# Designing a minibinder against a DUF3806 domain-containing protein

The target is a DUF3806 domain-containing protein from Acidobacteriaceae.

Target sequence: MSAKDRLQQQQFGSLDEMMGAFAQEAVRQAAESHGMMLDFSPESVARLDTVLAAEKPGTGSDLEWATRLWGGYFGEVFRHNHPGNWVMAVYPGSDLSMPVIEVSGSQLYPLLKVQRRLTMGPAEDLASFYAKVSAALQARAKAN

Starting binder: MKKKKKLTIEEVEKLIKKYEKIIKETKDPKEKKKARKKLSILTILLIFMKLGIDVTDAKEFLEDFDDDGDDDDLFFAFPD

Predicted complex (target, then binder):
């Protein structure tokens, strides 16, 4: 049974558990397919950018799979380095909801960011986004 | 008691193909960028719909979704 099939069929007790499982599969694939160590550190975001530069999923199910894996991993980097959780959140000004990372009321959209990186190229790099958002989250935590 | 119309997997797949075609054929960089952003959201919806997770049912949102977003449309610091 492929990892895609296993993760499709698996039942999860929480959104954190589900997104964590996608992230763990991303770690496995980075090692096996790209020779990259992804360890949920802030520094691993630059390594993830390198992995995504090599990923060329096209469209359809390959893009969906890449979004699940690498988006799950990117969100987990935030959750490993800030006190946050995955929540279903409504995108502001809409009634569209999707999994996001929430840290003390702040919400960020790692799946959309990974999608932009995969489909729009290196100008949408993850490292710059992580550095900016992580700094903002840290500043808010210190002000409280 | 108004019932919002839910998007189906088939409808999302059709919208994905619509925006893929726009991306391939358009000569307008602004239209291309908007179509890519819509494609990104549709791909995420499809992922979670296929996993059986309840997502939004509002088609009209995609007509009004964002015109010139940057990274600031992916992070929202709400007061607590």
């Amino acid at each position: 049974m492929s990892a895609k099939d296993r993760l499709q069929q698996q039942q999860f007790g929480s959104l954190d558990e589900m997104m964590g499982a996608f992230a763990q599969e991303a770690v496995r694939q980075a090692a096996e397919s790209h020779g990259m160590m992804l360890d949920f550190s802030p520094e691993s975001v630059a390594r993830l950018d390198t992995v995504l530069a090599a990923e060329k999923p096209g469209t359809g199910s390959d893009l969906e799979w890449a979004t699940r894996l690498w988006g799950g991993y990117f969100g987990e980097v935030f959750r490993h380095n800030h006190p946050g959780n995955w929540v279903m959140a409504v995108y502001p000004g809409s009634d569209l909801s999707m999994p996001v990372i929430e840290v003390s009321g702040s919400q960020l959209y790692p799946l959309l960011k990974v999608q932009r990186r995969l489909t729009m190229g290196p100008a949408e790099d993850l490292a710059s986004f992580y550095a900016k958002v992580s700094a903002a989250l840290q500043a808010r935590a210190k002000a409280n | 008691m108004k019932k919002k119309k839910k998007l189906t997997i088939e409808e999302v797949e059709k919208l994905i193909k619509k925006y893929e075609k726009i991306i391939k054929e358009t000569k307008d960089p602004k239209e291309k960028k908007k179509a890519r952003k819509k494609l990104s959201i549709l791909t995420i919806l499809l992922i979670f719909m296929k996993l059986g997770i309840d997502v939004t049912d509002a088609k009209e949102f995609l007509e009004d979704f964002d015109d010139d977003g940057d990274d600031d449309d992916l992070f929202f610091a709400f007061p607590d």

All structures and binding effects described here were computed, and none was measured.

1. F75L left the modelled interface about the same. In a binder loop, F75 had rested against target S106, V133, A136 and L137. The leucine lay instead against target L112, K113, R116 and F129 and formed a backbone hydrogen bond with Y109, apparently trading one site for a comparable one. The starting binder remained the best design so far.

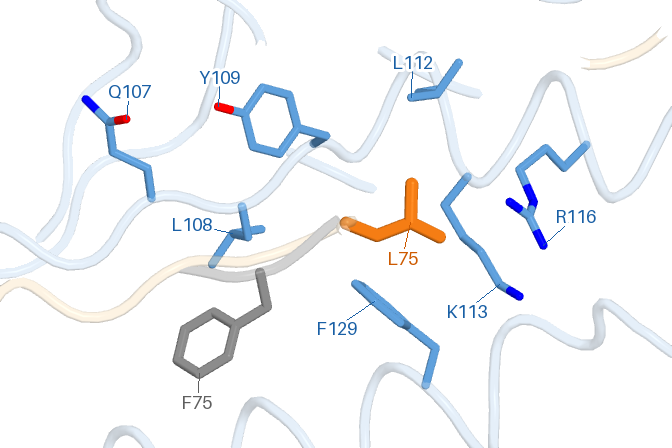
F75L near target Y109, L112 and F129, with the old side chain gray, the new one orange and target residues blue. These views use one predicted model apiece and draw its polar contacts as dashes; the text counts only contacts that most of the models share.

2. With E20K/F78E/D80E, the modelled interface deteriorated sharply, and the mutant was dropped. E20, in the binder's first helix, had touched target T59. Near the C-terminus, F78 had met target Q107 and R140, while D80 grazed S104. The mutant could not be placed reliably, so the contacts cannot show whether the charge reversal, the lost ring or the longer acid was responsible.

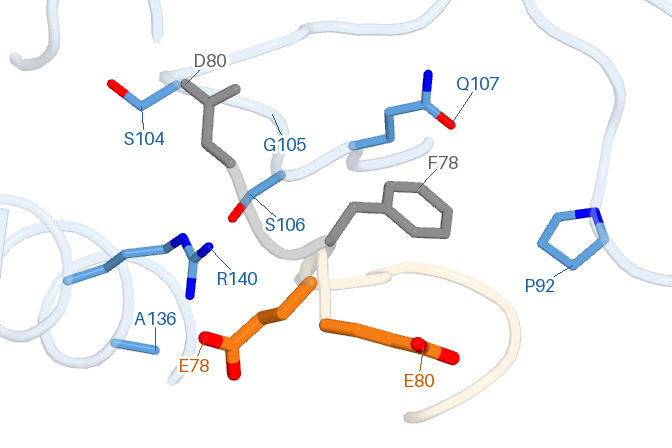
F78E and D80E near target S104, Q107 and R140.

3. L39Y made no appreciable difference to the modelled interface and was not kept. L39, in the second helix, had no lasting contact, whereas the longer tyrosine reached target L63. Binder S40 and T43 gained hydrogen bonds to target Q115, but T43 and T56 lost packing, which may have offset the gains.

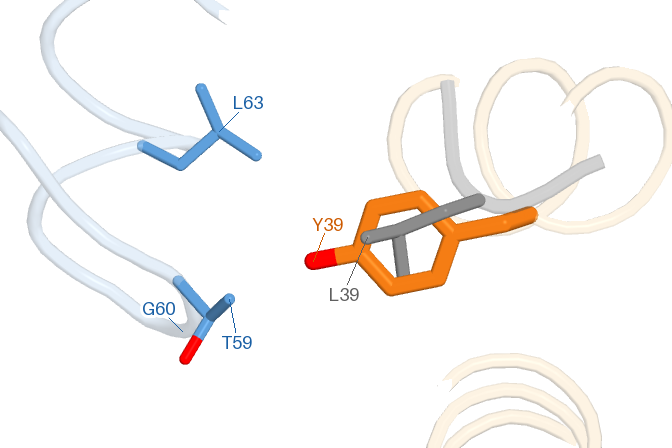
L39Y near target T59, G60 and L63.

4. R36Q improved the modelled interface and became the best design so far. Both side chains lay against target M120 from the second helix, and binder K33 and K37 now also met target M120 and R116, respectively. Removing a positive charge may have let this lysine-rich stretch settle nearer the target's positive R116.

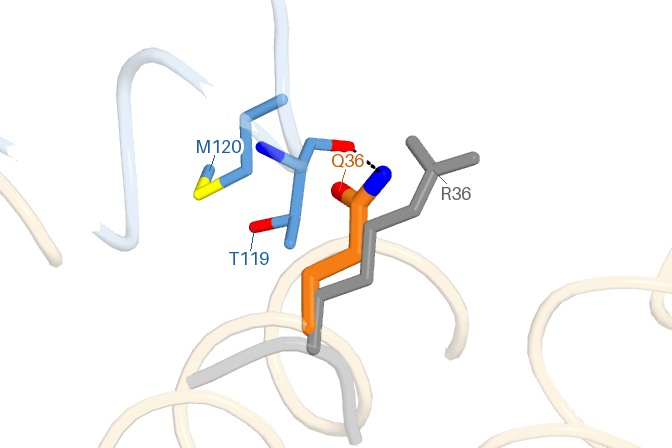
R36Q beside target T119 and M120.

5. The modelled interface deteriorated with E20F/Q36W/F76W, which was discarded. F20 added target T119 to its T59 contact, and W36 reached R116 and hydrogen-bonded to T119. In the binder's strand, position 76 left target P92, Y109 and its backbone bond with Q107 for L108, K132, V133 and A136. The pose shifted and the contacts gained by K33 and K37 vanished, suggesting that the larger rings, taken together, did not fit the earlier arrangement.

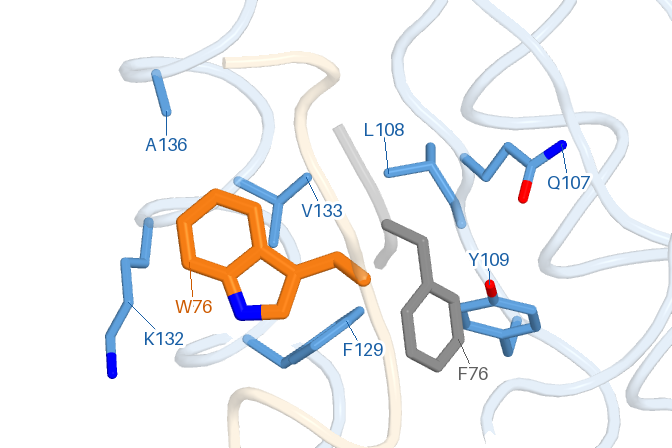
F76W near target L108, V133 and A136, with the old binder laid onto the new pose.

6. F78D left the modelled interface essentially unchanged and was not adopted. Aspartate gave up the ring's packing against target R140, but kept the G105 contact and the backbone hydrogen bond to R140, and added one to S106. This strand position seemed not to need an aromatic residue.

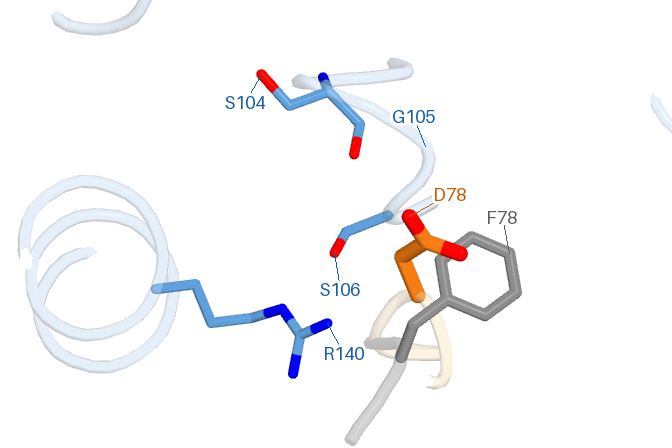
F78D near target G105, S106 and R140.

7. K37Y/I53F/D68A/F75L improved the modelled interface, giving a new best design so far. Y37 kept the contacts with target R116 and M120 without lysine's like charge. F53, in the loop after the second helix, added target L15 to M18 and M88, a nonpolar patch suited to a larger ring. Position 68 stayed out of contact. L75 again took the site at target Y109 and F129, while binder D72 and D73 gained salt bridges to target K113 and K132. F75L alone had been neutral, and no single mutation can be credited.

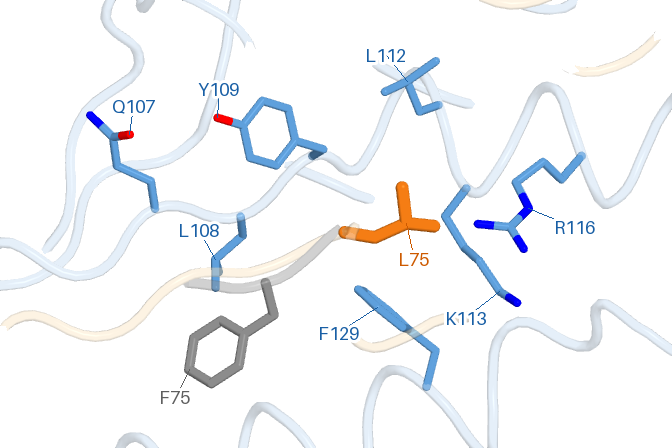
F75L near target Y109, L112, K113, R116 and F129.

8. L51V/F53L/F78L caused a large deterioration of the modelled interface and was rejected. L51, at the end of the second helix, had touched target Q8, F22 and R68, F53 had covered L15, M18 and M88, and F78 had met S106, A136 and R140. No dependable pose emerged. Shrinking two neighboring nonpolar side chains together may have cost packing, but the cause was not isolated.

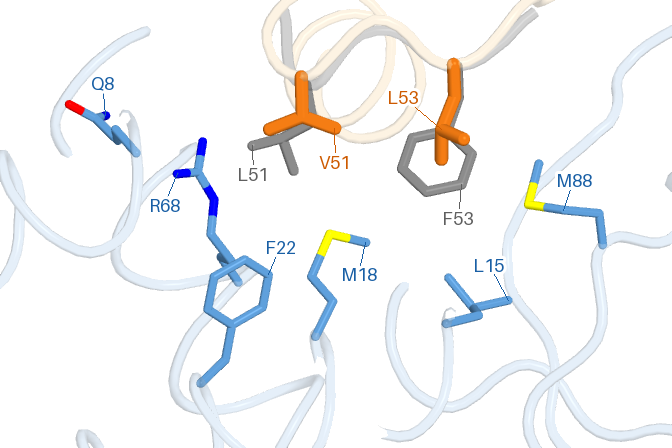
L51V and F53L near target L15, M18, F22 and M88.

9. On the updated binder, F78D again left the modelled interface about level and was not kept. The ring's contacts with target S106, A136 and R140 gave way to a salt bridge with R140, and binder F76 moved toward target S106 and A136. Arginine can partner either a ring or a carboxylate, which may explain the even exchange.

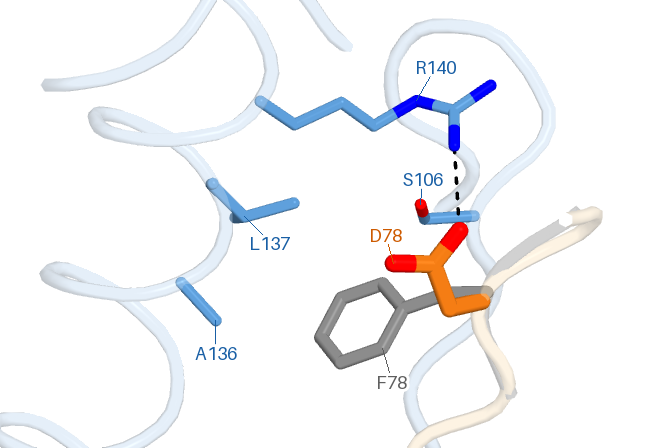
F78D near target S106, A136 and R140.

10. The modelled interface deteriorated severely with K50W/A58L/L75E, which was set aside. K50 had formed a salt bridge with target E64 and a backbone hydrogen bond to Q8, A58 in the third helix had touched L96, and L75 had occupied the site at L112 and F129. The mutant's placement was uncertain. Losing the salt bridge, crowding position 58 or putting a charge against nonpolar residues could each have contributed.

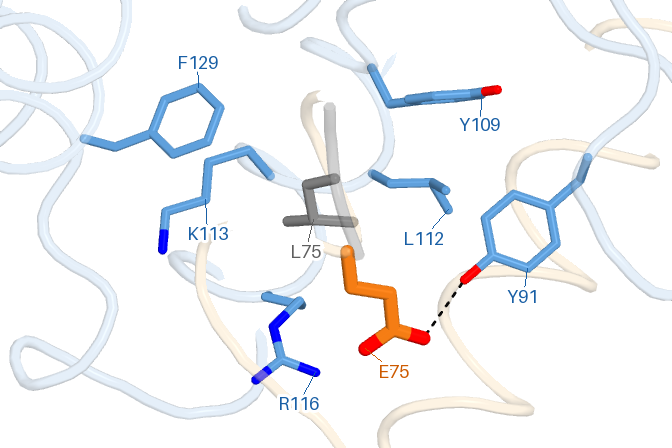
L75E near target Y109, L112, R116 and F129.

11. I41M/I44L/K50Y also made the modelled interface deteriorate greatly, and the best design so far stood. In the second helix, I41 had only brushed the target, whereas I44 sat against target M98, L111, L112 and Q115. With no trustworthy pose, the cause stayed open: tyrosine could not keep K50's salt bridge to target E64, and leucine's different branching may have fitted poorly at position 44.

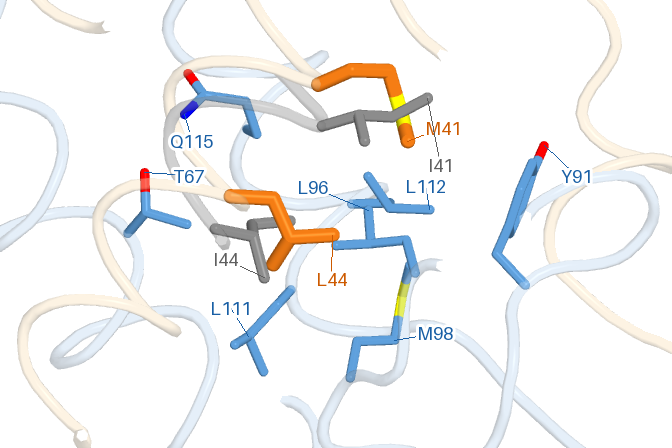
I44L and I41M near target L96, M98, L111 and L112.

12. I41V/T56G/A77V improved the modelled interface and became the best design so far. V41 remained at the fringe of target L96, M98 and L112. G56, in a loop, lost threonine's hydrogen bonds to the backbone of target D95 and L96, and V77 kept the backbone pairing with Q107. Valine generally favors strands and glycine frees a loop, but the contacts, which showed only losses, do not explain the gain.

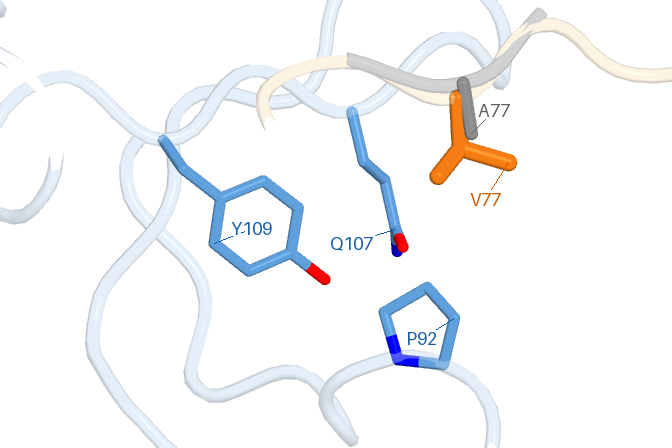
A77V near target P92, Q107 and Y109.

13. Y37G/E60D/V77K had little net effect on the modelled interface and was not retained. Glycine gave up most of the contact with target R116 and M120, while D60 in the third helix kept a like charge near target D95. K77 preserved the pairing with target Q107, as expected of a bond made by the backbone. New contacts from binder T43, I44 and G69 may have compensated for the lost ring.

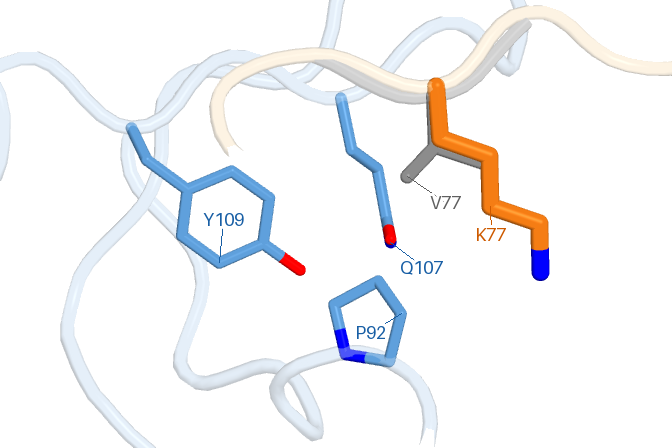
V77K near target P92, Q107 and Y109.

14. With D57T/F61L/P79L, the modelled interface held steady, and the best design so far stayed. T57 gained a hydrogen bond to target D95, but L61 lost the ring's contacts with Y91, S94 and L96. In the binder's tail, L79 left target R140 and formed a backbone hydrogen bond with G105; unlike proline, leucine has an amide hydrogen to donate. Gains and losses may have cancelled.

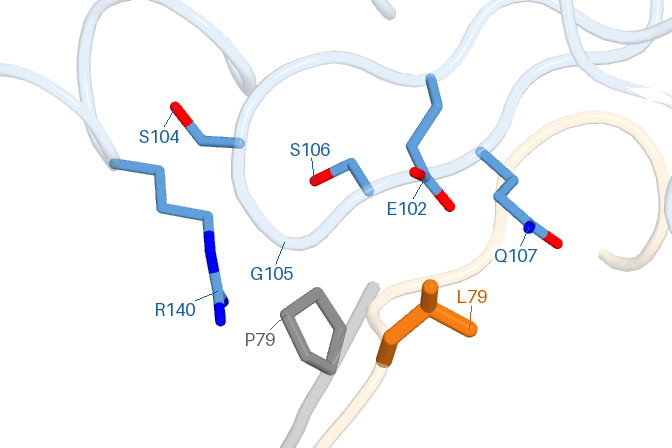
P79L near target G105, Q107 and R140.

15. L39Y/I44V/P79L improved the modelled interface and was carried forward as the best design so far. Y39 reached target L63 and T119, and the smaller V44 kept M98, L111 and L112. L79 again paired with target G105, while binder F76 gained target S106, A136 and L137. L39Y and P79L had each appeared in a neutral mutant, so the gain may reflect I44V, the combination or the changed background.

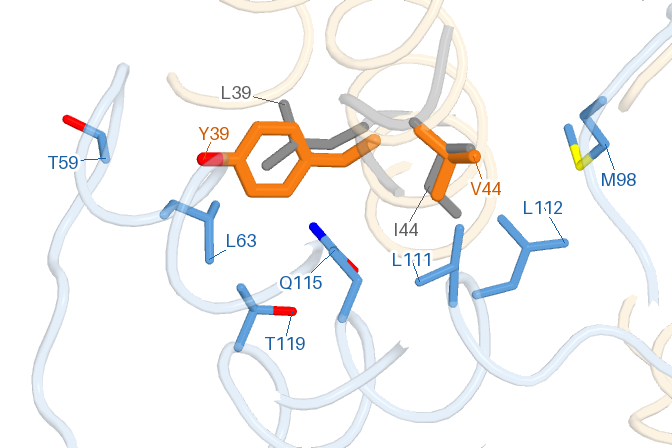
I44V and L39Y near target L63, M98, L111, L112 and T119.

16. L51A/D70E/F78D neither improved nor worsened the modelled interface noticeably, and was not kept. A51 lost target F22, and binder K50 lost its backbone bond to target Q8. Loop position 70 stayed out of contact, and D78 again formed a salt bridge with target R140. Tolerance of alanine here suggests that size at position 51 alone did not explain mutant 8.

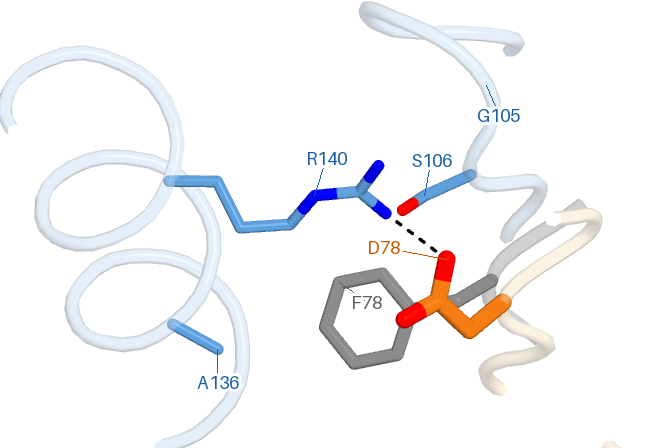
F78D near target S106, A136 and R140.

17. The modelled interface was much the same after L15A, which was not adopted. Neither leucine nor alanine at this first-helix position made lasting contact with the target, which probably explains the indifference.

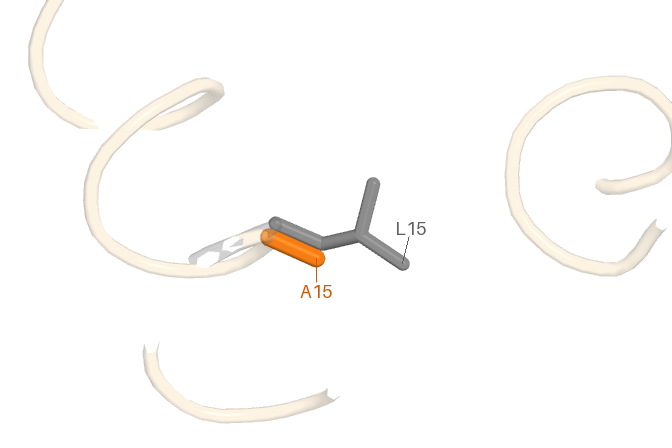
L15A, with no target residue close enough to be drawn.

18. L46M/D57G/A58V produced no clear change in the modelled interface and was left aside. M46, in the second helix, lay against target E64 as leucine had, and G57 and V58 only skimmed the target around D95 and L96. Binder K4 gained a salt bridge to target D95 while Y37 lost R116 and M120, perhaps an even trade.

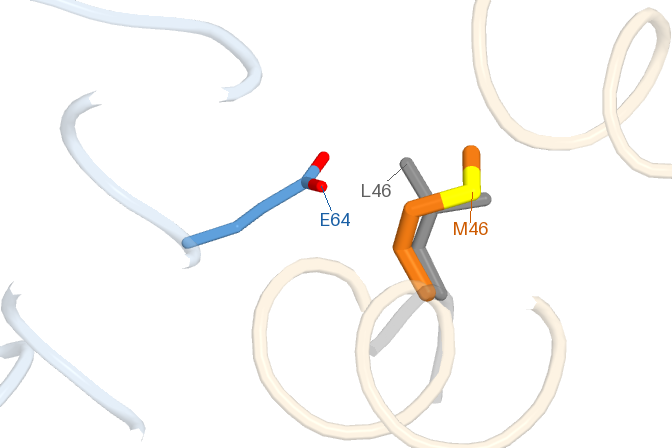
L46M beside target E64.

19. F61V/D72L/D80Q left the modelled interface about where it was and was not taken up. V61 kept target L96 and met D95, but lost Y91 and S94. L72 exchanged a like charge near target E124 for contact with Y91 and backbone hydrogen bonds to Y91 and R116, while Q80 lost the salt bridge to R140. The loop's gains may have balanced the losses.

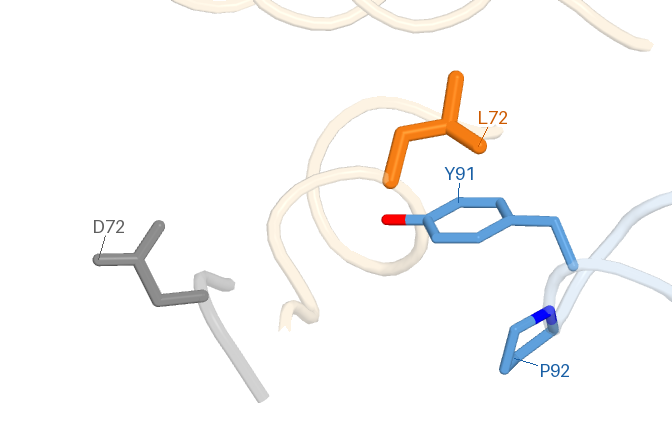
D72L near target Y91 and P92, with the old binder laid onto the new pose.

The overall best was mutant 15, carrying R36Q/K37Y/L39Y/I41V/I44V/I53F/T56G/D68A/F75L/A77V/P79L. Its modelled interface was confidently placed and greatly improved over the start.

Final binder: MKKKKKLTIEEVEKLIKKYEKIIKETKDPKEKKKAQYKYSVLTVLLIFMKLGFDVGDAKEFLEDFDDAGDDDDLLFVFLD

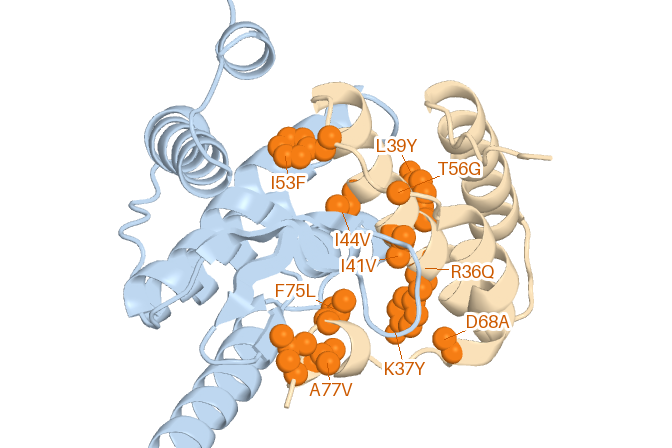
The final complex, with the target pale blue, the binder pale orange and side chains that differ from the start as orange spheres.

The predictions favor a binder whose second helix presents a largely nonpolar face: valine or isoleucine at 44 against target M98, L111 and L112, I47 against T67 and R68, and F48 against M19, P99 and L111. Beyond it, F53 covers target L15, M18 and M88. They favor neutral glutamine over arginine at 36, near target M120, and retain K50 opposite target E64.

At the binder's C-terminus, the predictions favor L75 against target L112 and F129, F76 against L108, V133 and L137, and backbone pairing of positions 75, 77 and 79 with target Y109, Q107 and G105. Position 77 accepted varied side chains, and position 78 took phenylalanine or aspartate beside target R140.

The predictions argue against aromatic replacement of K50, glutamate at 75, shrinking 51 and 53 together, and adding bulky rings at 20, 36 and 76 at once. These warnings come from combined mutations, so none is established for a single position.